# Edits to a minibinder against a MerR family regulator

The surface covered by the starting binder was a largely helical patch of a MerR family transcriptional regulator from Actinomycetes, mixing nonpolar and polar side chains. The binder was an 82-residue miniprotein.

Target sequence: MRVGDMAAATGVSPRLLRYYEEQGLLAPERSAAGQRLYAADDVERVARIRRLLDAGLSTTVIAQILACVCGGTGDVEPCLDPMLQEELARIDAKLAQLAEHRGRLEAIIEREEGTRSSGGTRRDPALLLASKR

Starting binder sequence: SARAPQAFVDTLEEALREGKGFLDIVDKAFREALALGLEPTFMRVVVAKNLRKAVKEGRMSEEEAEELEREAERRLEELLAQ

This is the structural model for those sequences.
Amino acid sequence: MRVGDMAAATGVSPRLLRYYEEQGLLAPERSAAGQRLYAADDVERVARIRRLLDAGLSTTVIAQILACVCGGTGDVEPCLDPMLQEELARIDAKLAQLAEHRGRLEAIIEREEGTRSSGGTRRDPALLLASKR
Amino acid sequence: SARAPQAFVDTLEEALREGKGFLDIVDKAFREALALGLEPTFMRVVVAKNLRKAVKEGRMSEEEAEELEREAERRLEELLAQ
Repeated sequence: MRVGDMAAATGVSPRLLRYYEEQGLLAPERSAAGQRLYAADDVERVARIRRLLDAGLSTTVIAQILACVCGGTGDVEPCLDPMLQEELARIDAKLAQLAEHRGRLEAIIEREEGTRSSGGTRRDPALLLASKR
Repeated sequence: SARAPQAFVDTLEEALREGKGFLDIVDKAFREALALGLEPTFMRVVVAKNLRKAVKEGRMSEEEAEELEREAERRLEELLAQ
């Protein structure tokens, strides 16, 4: 199908379809006149690209995932799993790092609250201003 | 650059079809792929796929494929340690 039919089938603009090609995510054939020809399988491929982008993966990682799928084995699912598990592990590592950073900030906040509690049972603004001097 | 993942796949497929200098071709392909920012996990999967395919198609013994996979992994780990 030509780009206009592909855009209608996928809901993706012709400009974005060309961007996917530039990023190595699509490889349409060319007609004798040099026009892009998309296969029926490219409709599902675009849907997969969009799901992976929605999951927060970069086009660089997606290109590698899709190249593994298109590597001529015909056995798609076992090749996808290691690449996706690696990305999940990266996400888990970032979550752990953020949790650690959050914990450090909580400890700082607790020390500040503890300092205020030790400094007095009443919160006098004049006393607080005096301590800053 | 945009075609770097597919180029890596194509290079390994061709190297196995030729049968000569596979590890030298793989070493060069690893260096180029790392320079372009391709993931080591992707490279490992592509190597394993091609070797399994060669065994399934009768072009290589299981023992030979295991040895080539171990050596390819050793070379990749050396590059990653640099």

All structures and effects on binding came from computational prediction, and none was measured. Each variant was compared with the working design, the best one up to that point. Edited positions always belong to the binder.

## A to S at position 2 and F to N at position 42

In the presence of these edits, predicted binding appeared diminished. Loop residue A2 had touched target Q23, while F42, in helix 3, had rested against target Q64, A67, C68 and M83. The variant could not be placed reliably. Small, polar asparagine may have covered that mostly nonpolar patch poorly, but neither edit was tested alone.

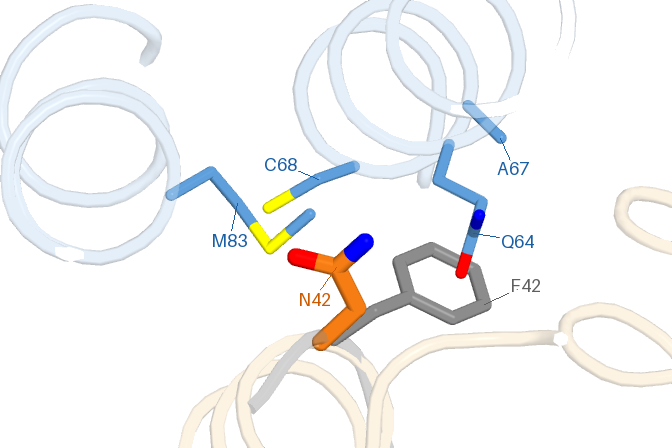
F to N at position 42, overlaid on the earlier pose near target Q64, A67, C68 and M83, with the old side chain gray, the new orange and target residues blue. Here and below, any dashes link polar atoms that lie close in one sampled model; the text follows the consensus of the predictions, so the two can differ.

## T to N at position 41 and F to Y at position 42

For this pair in helix 3, predicted binding worsened. T41 had lain against target P82, M83 and E86, next to the patch under F42. No dependable pose emerged, so either the loss of threonine's methyl group or the added tyrosine hydroxyl could have been responsible.

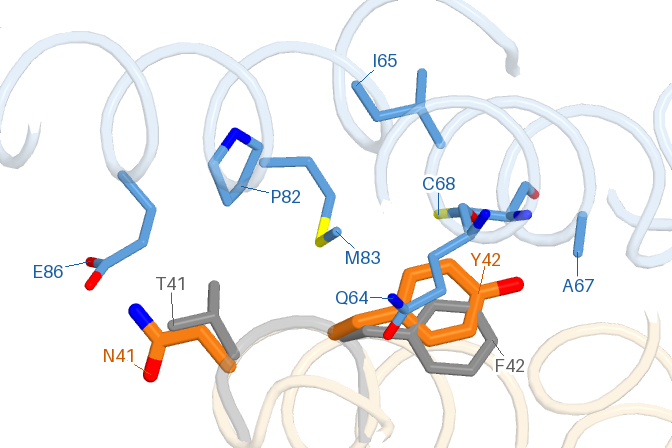
T to N at position 41 and F to Y at position 42, overlaid on the earlier pose near target Q64, C68, P82 and M83.

## P to M at position 5 and V to T at position 45

With these edits, modelled binding deteriorated. P5, in helix 1, had met target A63 and Q64, and V45, in helix 3, had met target C68, C79 and P82. The variant's placement was uncertain. Losing proline's rigidity and bringing a hydroxyl to a nonpolar surface were both plausible costs.

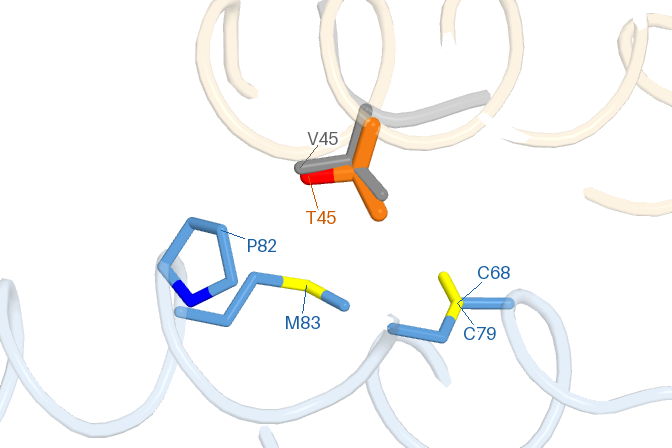
V to T at position 45, with target C68, C79, P82 and M83.

## F to W at position 42

The predicted effect of this edit was strongly favorable. Tryptophan kept the contacts with target Q64 and M83, gave up A67 and C68, and formed a hydrogen bond to the Q64 backbone. Binder V45 shifted from target C68 and P82 to L80, and binder K49 lost its hydrogen bond to the C68 backbone. A broad ring that can also donate a hydrogen bond probably outweighed these losses. The variant became the working design.

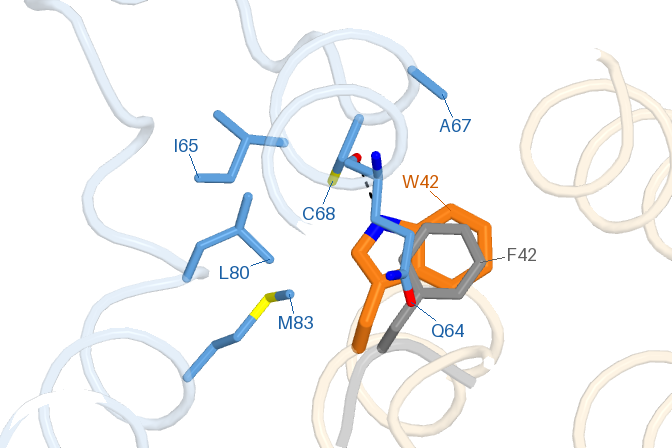
F to W at position 42, with target Q64, C68, L80 and M83.

## E to V at position 39

Should this edit be adopted, the target would be expected to be held about equally tightly. Loop residue E39 had formed a salt bridge with target R90 but also lay near the like charges of E86 and E87. Valine removed both attraction and repulsion, which may have cancelled. It kept the backbone hydrogen bond to target Q64 and the contacts with Q64 and M83. The working design was unchanged.

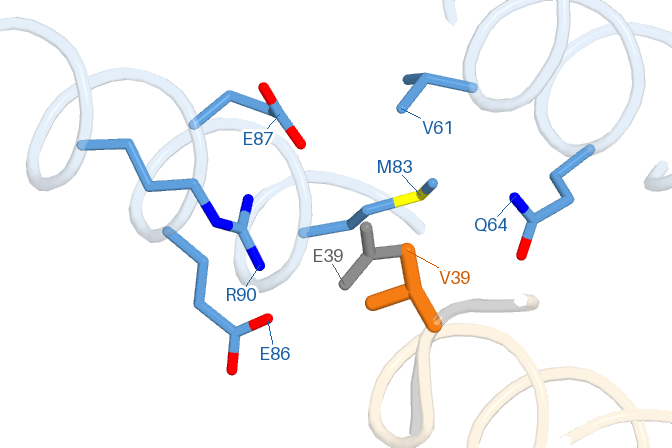
E to V at position 39, with target Q64, M83, E86, E87 and R90.

## L to N at position 38

With asparagine here, predicted binding appeared greatly diminished. Loop residue L38 had leaned on target Q64, and the variant had no trustworthy pose. Leucine's nonpolar bulk may have been needed to cover Q64 or to brace the binder's loop.

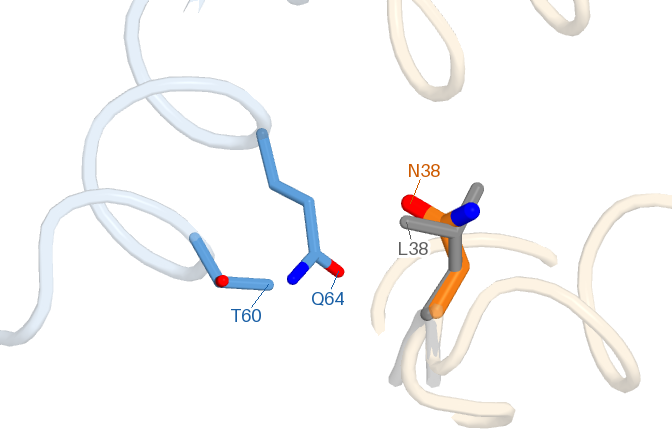
L to N at position 38, with target T60 and Q64.

## L to S at position 38 and K to L at position 49

Under this pair of edits, predicted binding worsened sharply. In the working design, L38 met target Q64, while K49, in helix 3, touched target C70 and hydrogen-bonded to the V69 backbone. Leucine's side chain cannot make that bond, and serine again made position 38 polar. No reliable pose was found, and the two effects could not be separated.

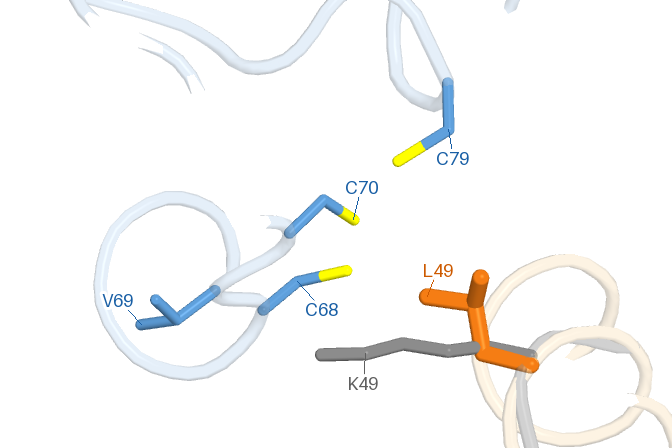
K to L at position 49, overlaid on the earlier pose near target C68, V69, C70 and C79.

## E to G at position 39

Modelled binding held steady with glycine. The R90 salt bridge, the nearby like charges and the packing against target Q64 and M83 all disappeared, leaving only the backbone hydrogen bond to Q64. This suggested that the glutamate side chain gave little net benefit. The edit was not kept.

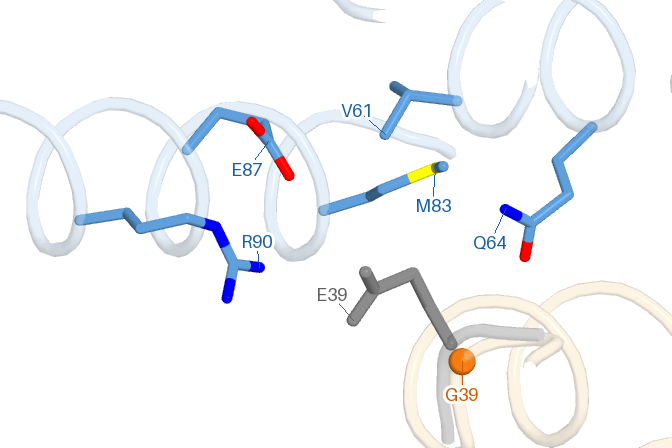
E to G at position 39, with target Q64, M83, E87 and R90.

## P to L at position 5 and W to L at position 42

The predicted effect of these edits was severely detrimental. P5 had contacted target A63 and Q64, and W42 had covered Q64 and M83. Leucine is nonpolar but offers neither proline's constraint nor tryptophan's broad ring and hydrogen bond donor. Either loss might explain why the variant lacked a credible pose.

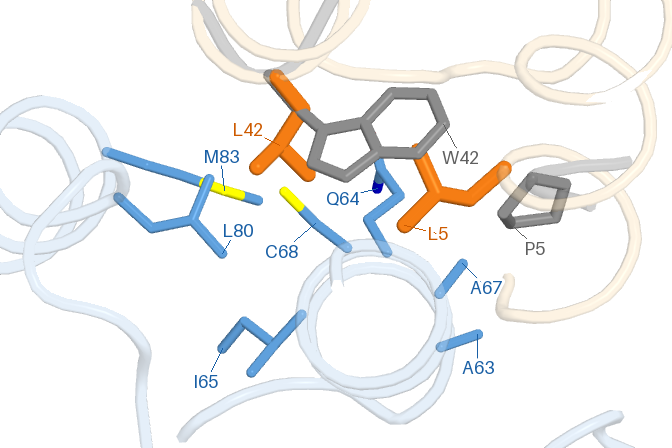
P to L at position 5 and W to L at position 42, overlaid on the earlier pose near target A63, Q64 and M83.

## E to S at position 39 and W to N at position 42

Were these edits adopted, the target would be expected to be held far more weakly. Both original residues had hydrogen-bonded to target Q64 and touched M83, and the variant could not be positioned with confidence. Since position 39 had tolerated valine and glycine, losing the tryptophan was the likelier cause, though it was not isolated.

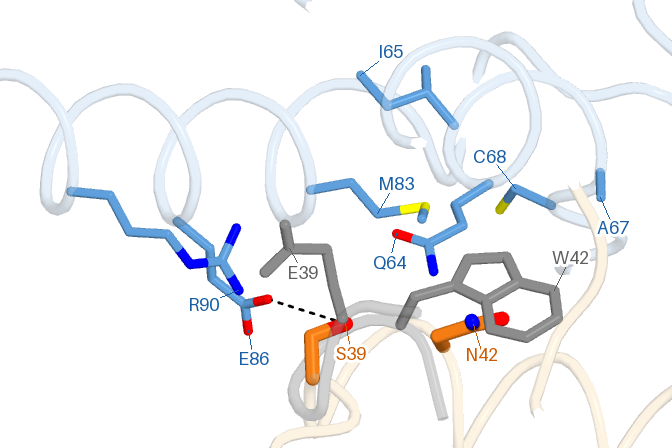
E to S at position 39 and W to N at position 42, with target Q64, M83, E86 and R90.

## Q to F at position 6

In the presence of phenylalanine, predicted binding appeared enhanced. Q6, in helix 1, had only grazed target A67, whereas F6 lay against both L66 and A67. Binder R3 also gained contact with target G24 and a hydrogen bond to its backbone. The ring probably helped by covering nonpolar surface that glutamine had left open. This edit joined W42 in the working design.

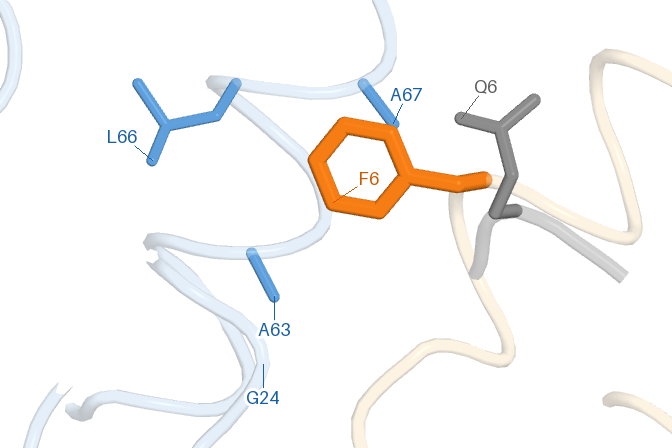
Q to F at position 6, with target G24, A63, L66 and A67.

## E to Y at position 39 and T to K at position 41

For this combination, predicted binding worsened. Y39 traded the salt bridge for hydrogen bonds to target E87 and R90, and lay against M83, E86 and R90. K41 replaced threonine's hydrogen bond to target E86 with a salt bridge, but kept its packing only with P82, losing M83 and E86. Among other shifts, binder R3 lost its hydrogen bond to target G24. The new polar contacts may have been too exposed to repay these losses.

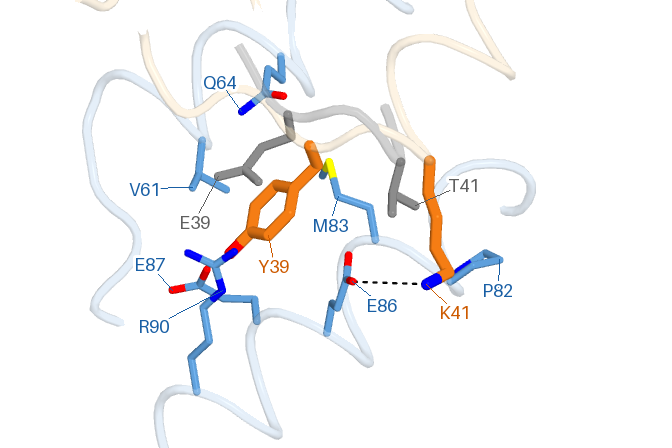
E to Y at position 39 and T to K at position 41, with target P82, M83, E86, E87 and R90.

## A to P at position 2 and E to S at position 39

With this pair, modelled binding improved. P2 kept alanine's contact with target Q23 and added E22, perhaps also stiffening the binder's N-terminal loop. S39 retained only the backbone hydrogen bond to target Q64, shedding both the salt bridge and the repulsion from E86 and E87. Neither edit was isolated, and both entered the working design.

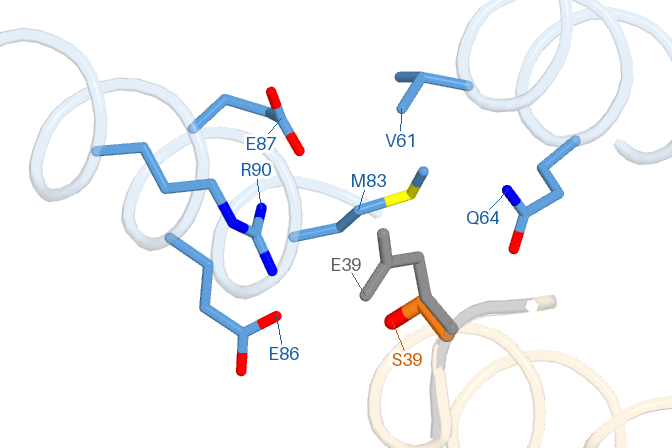
E to S at position 39, with target Q64, E86, E87 and R90.

## F to H at position 30

The predicted effect of histidine was strongly detrimental. Neither residue at this helix 2 position touched the target consistently, so contacts did not explain the result. The more polar ring may have disturbed the binder's own packing.

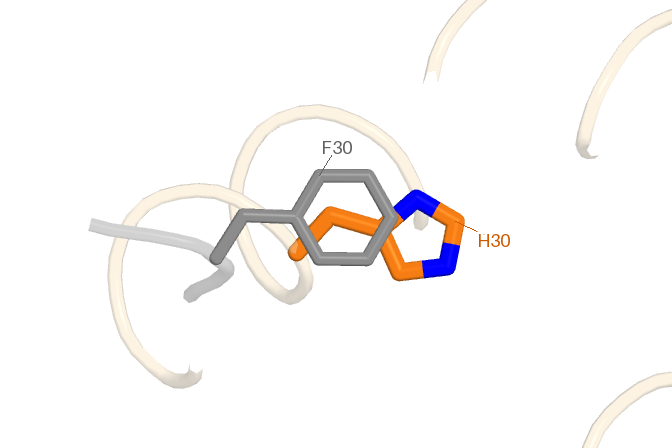
F to H at position 30, with no target residue close enough to be drawn.

## R to S at position 3

Should serine be adopted here, the target would be expected to be held much more weakly. R3 had touched target G24 and hydrogen-bonded to its backbone, whereas S3 made no lasting contact. Binder T41 also lost its packing with target M83 and E86, and V45 moved from L80 to P82. Despite a new hydrogen bond from binder S39 to target E86, losing arginine's long reach seemed to unsettle the wider interface.

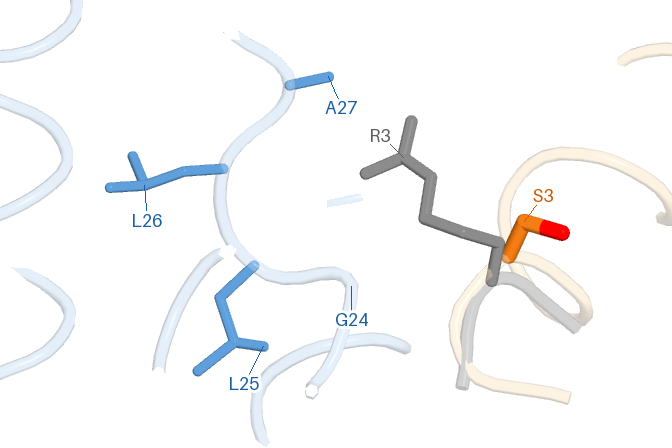
R to S at position 3, with target G24, L25, L26 and A27.

## G to P at position 21

In the presence of proline, predicted binding appeared essentially unaffected. This loop position had no persistent target contact before or after, and apparently tolerated the stiffer backbone. The edit was not kept.

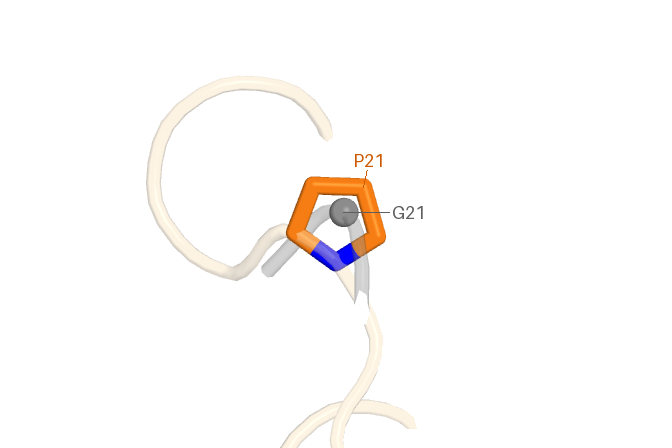
G to P at position 21, with no target residue near enough to be drawn.

## The final design and what the target wants

The best design carried A to P at position 2, Q to F at position 6, E to S at position 39 and F to W at position 42. Its interface was modelled confidently, and its predicted binding far exceeded that of the start.

Final binder sequence: SPRAPFAFVDTLEEALREGKGFLDIVDKAFREALALGLSPTWMRVVVAKNLRKAVKEGRMSEEEAEELEREAERRLEELLAQ

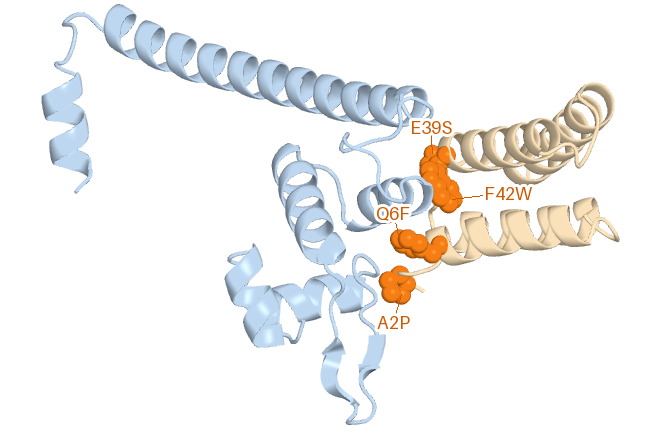
The final complex, with the target pale blue, the binder pale orange and the side chains that differ from the start as orange spheres.

The predictions favored tryptophan at binder position 42, covering target Q64 and M83 and hydrogen-bonding to the Q64 backbone. They also favored phenylalanine at position 6 against target L66 and A67, arginine at position 3 reaching target G24, and leucine at position 38 beside target Q64. Position 39 bonded through its backbone and needed no charge. Proline at position 2 and the original P5, T41, V45 and K49 were preferred, though only on evidence from paired edits.

The predictions argued against small polar residues at positions 3 and 38, against giving up W42, and against histidine in place of F30, even though that residue made no steady contact with the target.